Side-chain changes in a minibinder against archaeal Ssb

The target is Ssb, a single-stranded DNA binding protein from Archaea. Its site is a set of strands with exposed aromatic side chains, bordered by loops that carry lysine and arginine. All structures and outcomes described here come from computation, and none has been measured in an experiment.

Target sequence: MIAQLIPGMKDLKINGKIDSKSEKRSVNTRYGKTFVCDVLLKDESGKVELTLWGDQAGLVKEGDNVEIHGAYTTEWQGITKLNIPKSGEIKKV

Starting binder sequence: NKKERRFMKRTYDRAEALIKQVAEQLSEYEKEDANMRLDTALSGMEESEDLEEFKRYLRSFLYRLAFALDDDSIDVDEVFEEIVSNQ

Here is the predicted structure of the unmutated complex.
């Protein structure tokens, strides 16, 4: 349940719907330029910001239902954020 | 102030050194992803204008580091408070 997420969780399985999606922004890394965007992922219990990187950022659109595996949480300005590493997965369902 | 700037530089330098250690512990695929995410938090720390902004990026860095190391014994909040209190 999204409402139960707190920072520091890992290996999460989450199902939800993309409620909104921000514009992509570019970031520079040692491995080159990549893109990130934030989406708002919702379920029956609440909403969480989900950060998508690179190809993941282009995979989903508002209204899509998704299943997420291997995710972890971080904190930003007192707000829990959800992240999906390369070892994780996000797919449309 | 000078004390805050010294703390931020010292903490940044230590964080930068830790990225190399993480890379040595991960597979080739995971190294790139982990390093990218740590590097973005590190850039945020470097570019921060004040201590509060720096602390936000530092906390993000610590969560990403704990994930990359896959070490359940790391209590990020405890480590963060320890670092911040040693200004």
């Amino acid at each position: 349940m999204i409402a139960q997420l707190i920072p520091g969780m890992k290996d999460l399985k989450i199902n939800g719907k993309i409620d909104s999606k921000s514009e992509k922004r570019s970031v520079n890394t040692r491995y080159g330029k990549t893109f990130v965007c934030d989406v708002l992922l919702k379920d029956e219990s609440g909403k969480v910001e989900l950060t998508l990187w690179g190809d993941q950022a282009g995979l989903v659109k508002e209204g899509d239902n998704v299943e997420i595996h291997g995710a972890y949480t971080t904190e930003w300005q007192g707000i829990t954020k959800l992240n999906i590493p390369k070892s994780g997965e996000i797919k449309k369902v | 102030n000078k004390k805050e700037r010294r703390f931020m530089k010292r903490t940044y330098d230590r964080a930068e050194a830790l990225i190399k250690q993480v890379a040595e512990q991960l597979s080739e695929y995971e190294k790139e992803d982990a390093n990218m995410r740590l590097d973005t938090a590190l850039s945020g720390m470097e570019e921060s204008e004040d201590l509060e902004e720096f602390k936000r990026y530092l906390r993000s860095f610590l969560y990403r580091l704990a994930f990359a190391l896959d070490d359940d014994s790391i209590d990020v909040d405890e480590v963060f408070e320890e670092i911040v209190s040693n200004q």

The binder is a helical protein of 87 residues that meets the target mainly through two helices. Helix 2 lies against target W53 and the loops bearing R30, Y31 and K86. Helix 3 covers target Y72, T74 and W76, and the acidic loop after it reaches target K10. Each step alters the working design, meaning the best design so far, and is compared with it.

Step 1 is R37M+D72I, which scores far below the starting design. Binder R37, on helix 2, rests on target W53 and hydrogen bonds to the backbone of target I84, while binder D72, in the loop, forms a salt bridge with target K10. Neither hydrophobic replacement can supply those polar interactions, and the variant has no reliable placement on the target. Either change, or both, could be responsible.

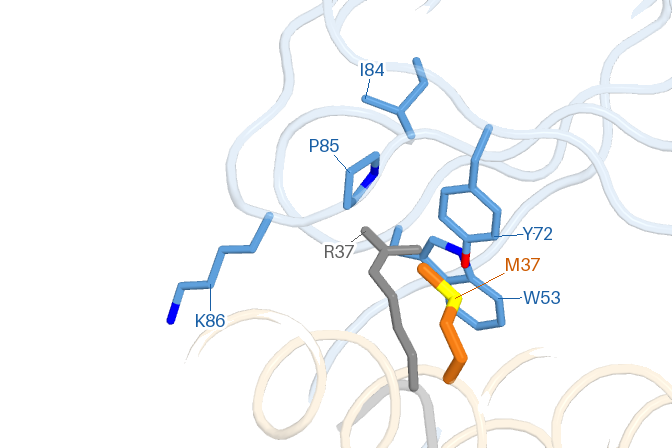
R37M near target W53, I84 and P85, with the old side chain in gray, the new one in orange and target residues in blue. Dashes in these pictures mark polar contacts in a single prediction; only those that persist from model to model count as bonds in the text.

Step 2, N35V, is predicted to be beneficial. The helix 2 asparagine both touches and hydrogen bonds to target Y31. Valine gives up the hydrogen bond and stays against the ring, suggesting that a small nonpolar surface suits this spot better than an amide. Binder Y29 also picks up a contact with target S87. N35V enters the working design.

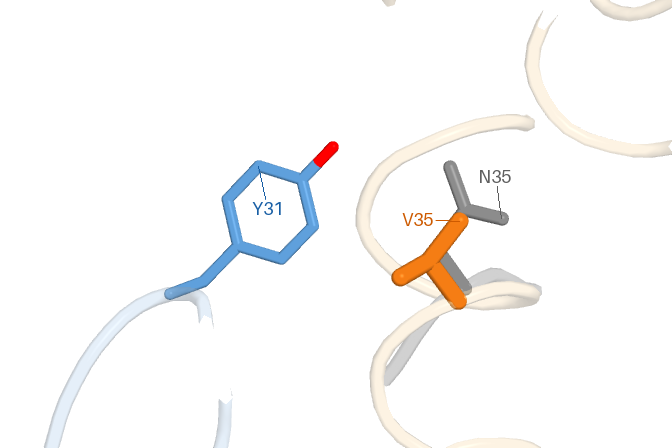
N35V beside target Y31.

In step 3, D39W scores far below the working design. Binder D39, on helix 2, lies against target R30, pairing with its charge and hydrogen bonding to its backbone. Tryptophan removes the charge and adds considerable bulk, which this version of the binder apparently does not accommodate. The modelled complex is too uncertain to show where the ring goes.

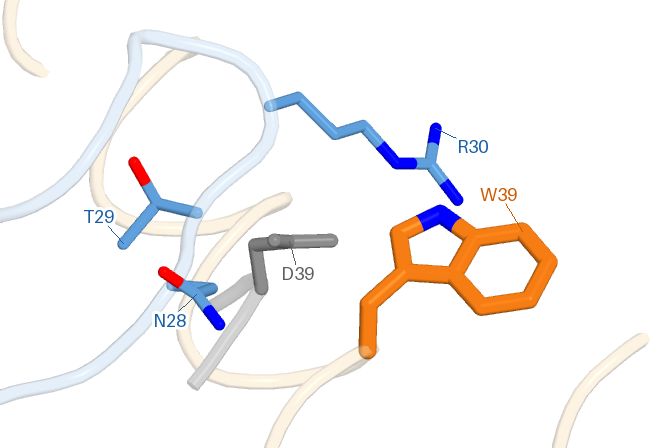
D39W overlaid on the earlier design's pose, near target N28, T29 and R30.

Step 4 combines E16Y+R37I and is predicted to be strongly deleterious. Binder E16, on helix 1, has no consistent contact with the target, whereas binder R37 engages target W53 and I84. No dependable binding arrangement emerges. Loss of the arginine is the likelier cause, although this pair cannot separate the two changes.

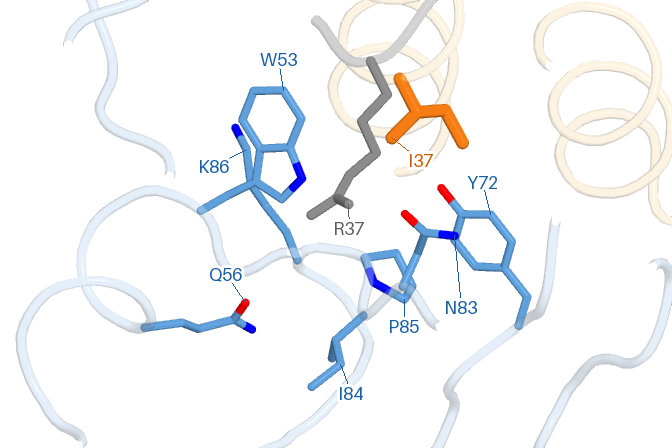
R37I among target W53, Y72, N83 and I84.

Step 5, D39E, is far inferior by the score. Glutamate preserves the negative charge facing target R30 but extends it by one methylene, and the binder's placement becomes uncertain. Charge alone seems insufficient here. The shorter aspartate may be better spaced to meet both the side chain and the backbone of that arginine.

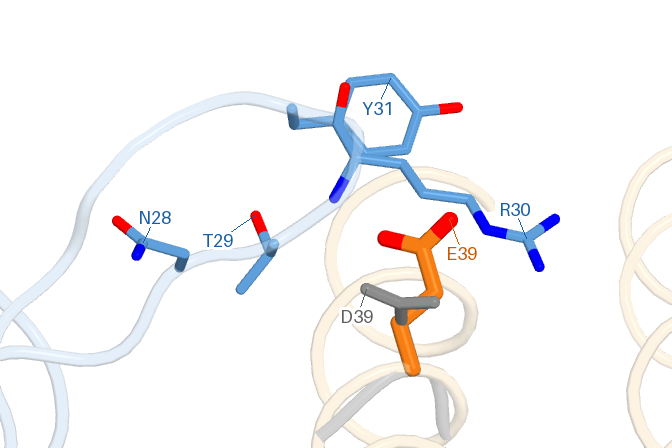
D39E superimposed on the earlier design's pose, with target T29, R30 and Y31.

With Y29D+F67V, step 6 scores far below the working design. Binder Y29, on helix 2, lies along target K86 and S87 and hydrogen bonds to the K86 backbone. Binder F67, on helix 3, sits among target K10, Y72 and P85. Both changes replace a ring with a short side chain, probably stripping packing surface from both helices, but there is no trustworthy pose from which to divide the blame.

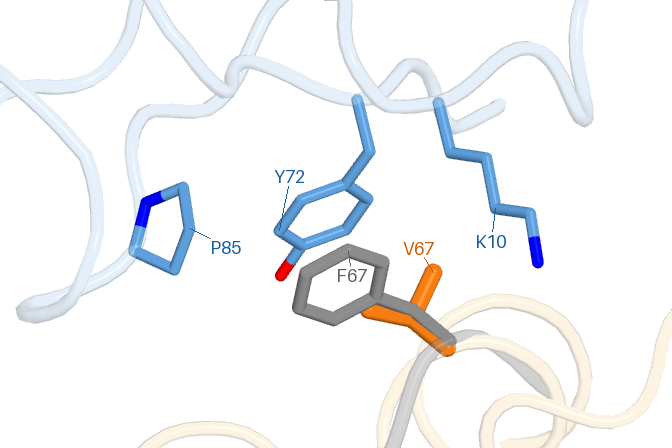
F67V laid onto the earlier design's pose, beside target K10, Y72 and P85.

Step 7 makes R37I alone, and it is predicted to be strongly deleterious. The complex is again poorly defined, so E16Y is not needed to produce the kind of loss seen in step 4. Arginine can lay its long side chain on target W53 while donating a hydrogen bond to the target I84 backbone. Short, branched isoleucine has neither that reach nor a side-chain donor, which plausibly explains the result.

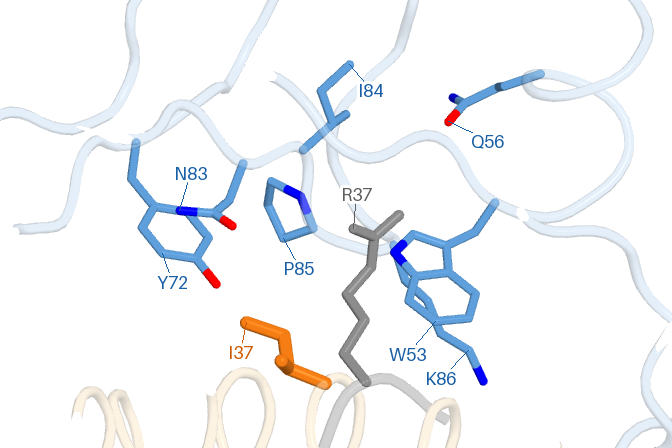
R37I with target W53, Q56, I84 and P85.

In step 8, R64Y scores above the working design. The helix 3 arginine only grazes target W53, Y72 and T74, whereas tyrosine settles against Y72 and T74. A rigid ring probably fills this space better than a flexible, charged chain. Helix 2 gains contacts too: binder E32 forms a salt bridge with target K86, binder D33 meets target P85, and binder D39 meets target T29. R64Y is carried forward with N35V.

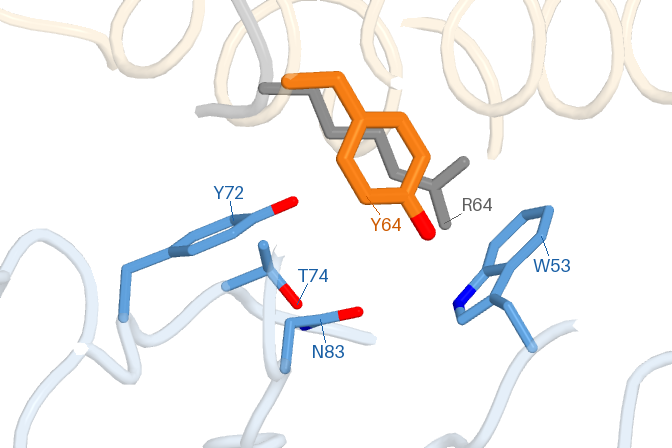
R64Y next to target W53, Y72, T74 and N83.

Step 9, R56V, is far inferior by the score. Binder R56, on helix 3, lies against target W76 and Q77, and valine touches the same residues, so the contacts do not explain the drop. The arginine's length or charge may contribute something that a small hydrophobic side chain lacks.

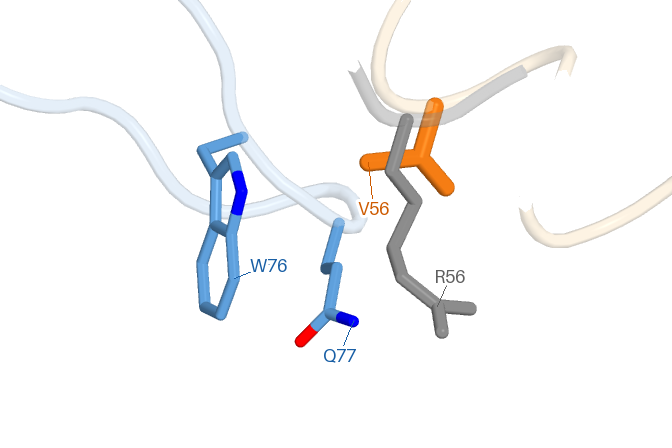
R56V beside target W76 and Q77.

Step 10 introduces R37W and scores far below the working design. An indole might in principle stack on target W53, but the variant finds no convincing pose. Its rigid bulk is unlikely to reproduce the arginine's reach to the target I84 backbone. Together with R37I, this suggests that hydrophobic surface alone does not satisfy the position.

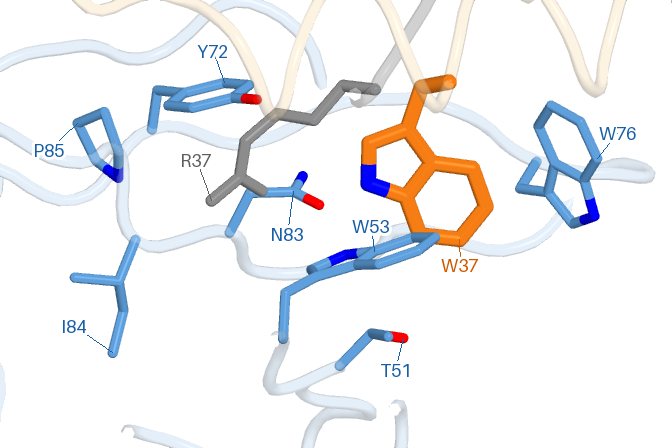
R37W among target W53, Y72, N83 and I84.

For step 11, Y57V is predicted to be strongly deleterious. Binder Y57, on helix 3, leans on target W76. Valine keeps that contact, and binder S60 even gains a hydrogen bond to the target E75 backbone, so no lost partner accounts for the outcome. One possibility is that a broad ring covers the tryptophan more fully than valine can.

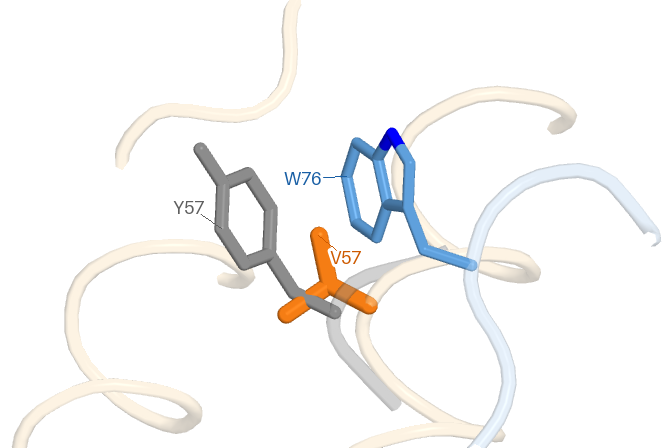
Y57V next to target W76.

Step 12, R56L+Y63L, scores far below the working design. Both positions are on helix 3, with binder R56 against target W76 and Q77, and binder Y63 spread across target P7, G8, T74 and E75. The leucines remove a charge at one site and a flat ring at the other, and the binder can no longer be placed with confidence. Their separate costs are unknown.

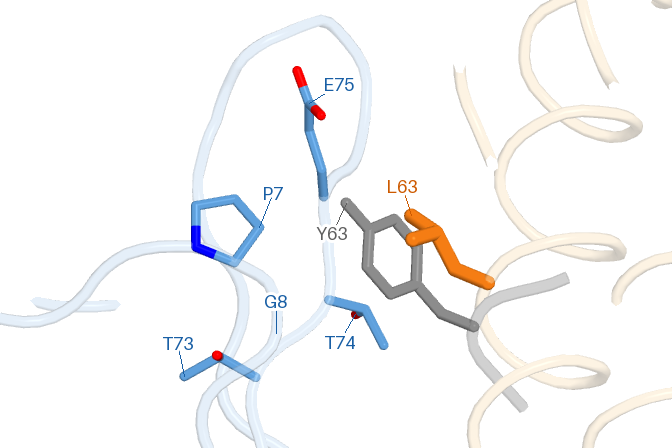
Y63L near target P7, G8, T74 and E75.

In step 13, D33L is far inferior by the score. Binder D33, on helix 2, touches target P85 and K86 and hydrogen bonds to the K86 backbone. A leucine side chain cannot accept that bond and could leave a backbone group covered without a partner. This remains an inference, since the variant's pose is unresolved.

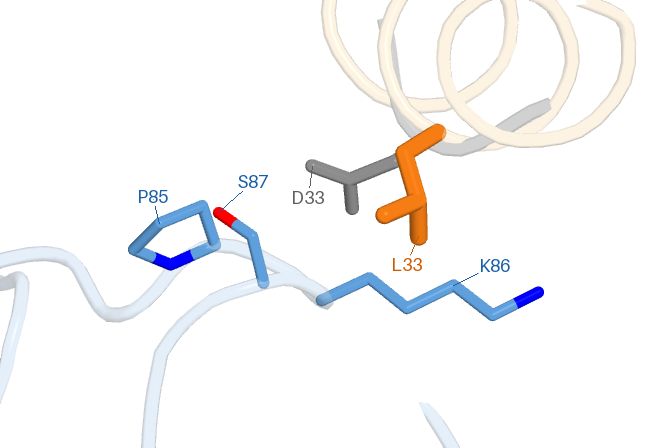
D33L overlaid on the earlier design's pose, with target P85, K86 and S87.

Step 14 repeats D39E, now with binder Y64 present, and scores below the working design. This time glutamate has a defined position, keeping the salt bridge, backbone hydrogen bond and packing with target R30, but it lacks the aspartate's contact with target T29. The penalty is milder than in step 5, suggesting that R64Y makes the interface more tolerant. In both settings the shorter acid is favored over the longer one.

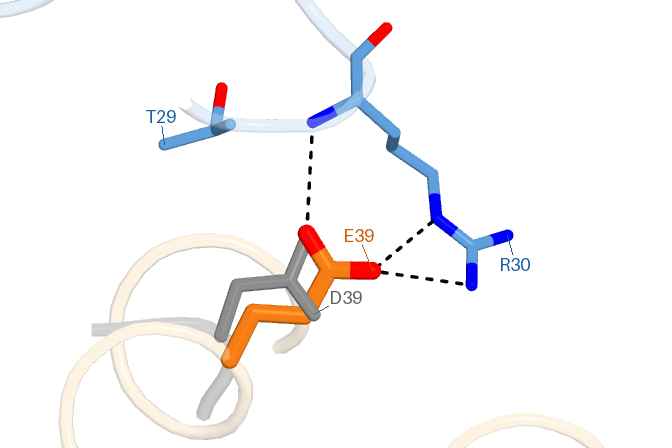
D39E beside target T29 and R30.

Step 15, K31Q+F67V, is predicted to be strongly deleterious. Binder K31, on helix 2, touches target Y31, and binder F67 spans target K10, Y72 and P85. As in step 6, no reliable complex results. The shared F67V change points to a need for the large ring, but it is not made alone in either step, and K31Q may also contribute.

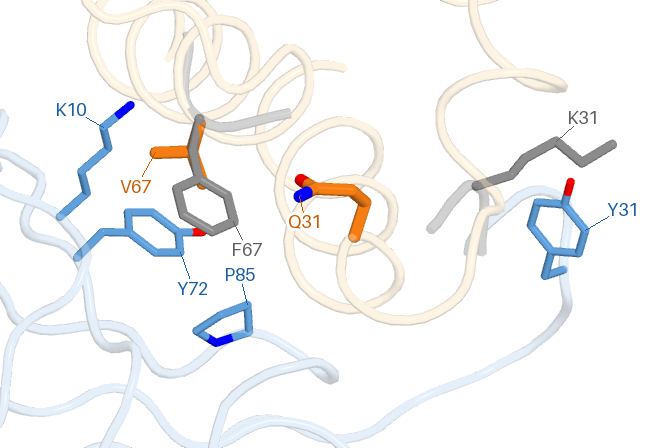
K31Q+F67V superimposed on the earlier design's pose, with target K10, Y31, Y72 and P85.

Step 16, D39W+S60L, is superior by the score. Binder W39 trades the aspartate's polar bonds with target R30 for packing along target T29, R30 and Y31. On helix 3, binder S60 only skims target E75 and W76, whereas leucine rests on target T74 and W76. Binder E46 now forms a salt bridge with target R30, perhaps standing in for the lost acid. Binder M36 leaves target W53 and gains target Y31 and G32, while binder D33 and R59 stop packing against target P85 and E75, respectively.

Both changes join the working design. D39W alone is strongly disfavored in step 3, so its effect appears to depend on S60L, R64Y or both, or else the leucine outweighs its cost. Neither new residue can be credited separately.

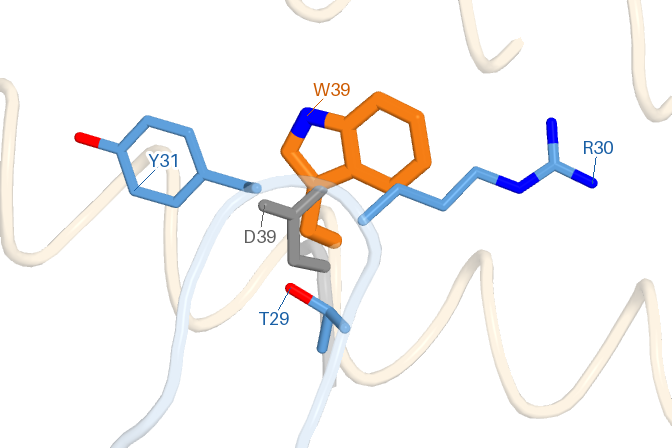
D39W alongside target T29, R30 and Y31.

In step 17, Y64F scores far below the working design. Only a hydroxyl is removed, and the ring still meets target Y72 and T74, so the local contacts offer no explanation. Elsewhere, binder M36 loses target T29 and Y31, and binder F67 loses target K10. New polar links, from binder Y12 and E16 to target R30 and from binder R59 to target E75, evidently do not compensate. The hydroxyl may help set how the binder sits.

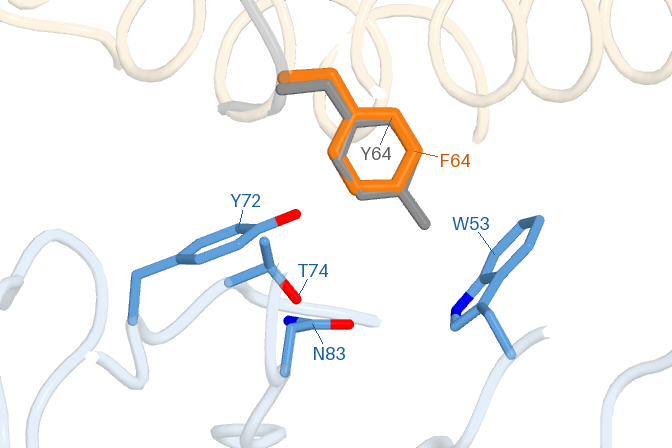
Y64F near target W53, Y72, T74 and N83.

Step 18 pairs R56L+Y57F and is far inferior by the score. The original helix 3 residues both lie on target W76, with the arginine also reaching target Q77. The variant keeps a ring but sheds a charge and a hydroxyl, and its position on the target is uncertain. The result fits the losses in steps 9 and 12, where binder R56 is also replaced, though a cost from Y57F cannot be excluded.

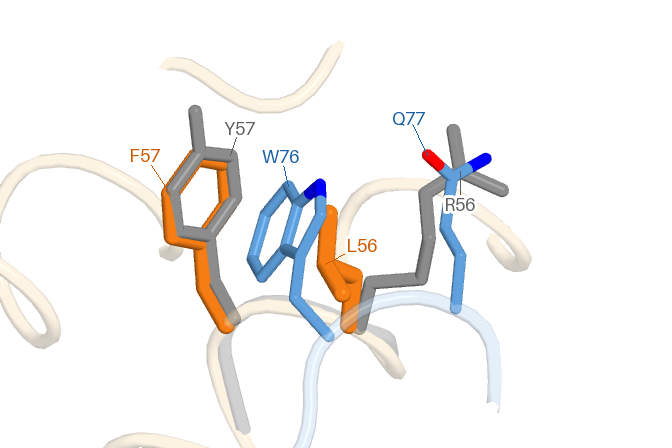
R56L+Y57F laid onto the earlier design's pose, beside target W76 and Q77.

The best design overall is the one from step 16, carrying N35V+D39W+S60L+R64Y. It scores far above the start, and its interface is predicted with confidence.

Final binder sequence: NKKERRFMKRTYDRAEALIKQVAEQLSEYEKEDAVMRLWTALSGMEESEDLEEFKRYLRLFLYYLAFALDDDSIDVDEVFEEIVSNQ

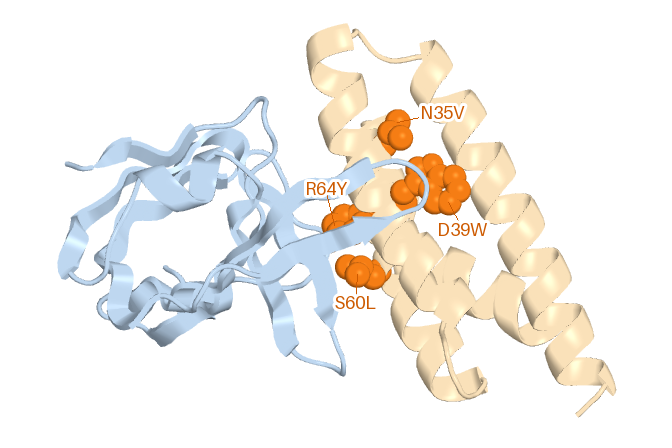
The whole final complex, with the target in pale blue, the binder in pale orange and the side chains changed by N35V+D39W+S60L+R64Y as orange spheres.

Against this target, the predictions favor nonpolar and aromatic packing combined with well-placed bonds to the backbone. On binder helix 2, they favor arginine at 37 for target W53 and the I84 backbone, aspartate at 33 for the target K86 backbone, and valine over asparagine at 35 for target Y31. On binder helix 3, they favor tyrosine at 64, hydroxyl included, against target Y72 and T74, with arginine at 56 and tyrosine at 57 around target W76.

Tryptophan at binder position 39 is favored in the company of binder L60 and Y64, where binder E46 pairs with target R30. Without those two changes, aspartate is the best residue tried there. The rings of binder Y29, Y63 and F67, and the acid of binder D72 facing target K10, also look worth keeping, though that evidence comes only from paired changes. The predictions argue against hydrophobic replacements at binder positions 33, 37 and 56, against shrinking the interface rings, and against assuming that conservative changes such as D39E or Y64F are harmless.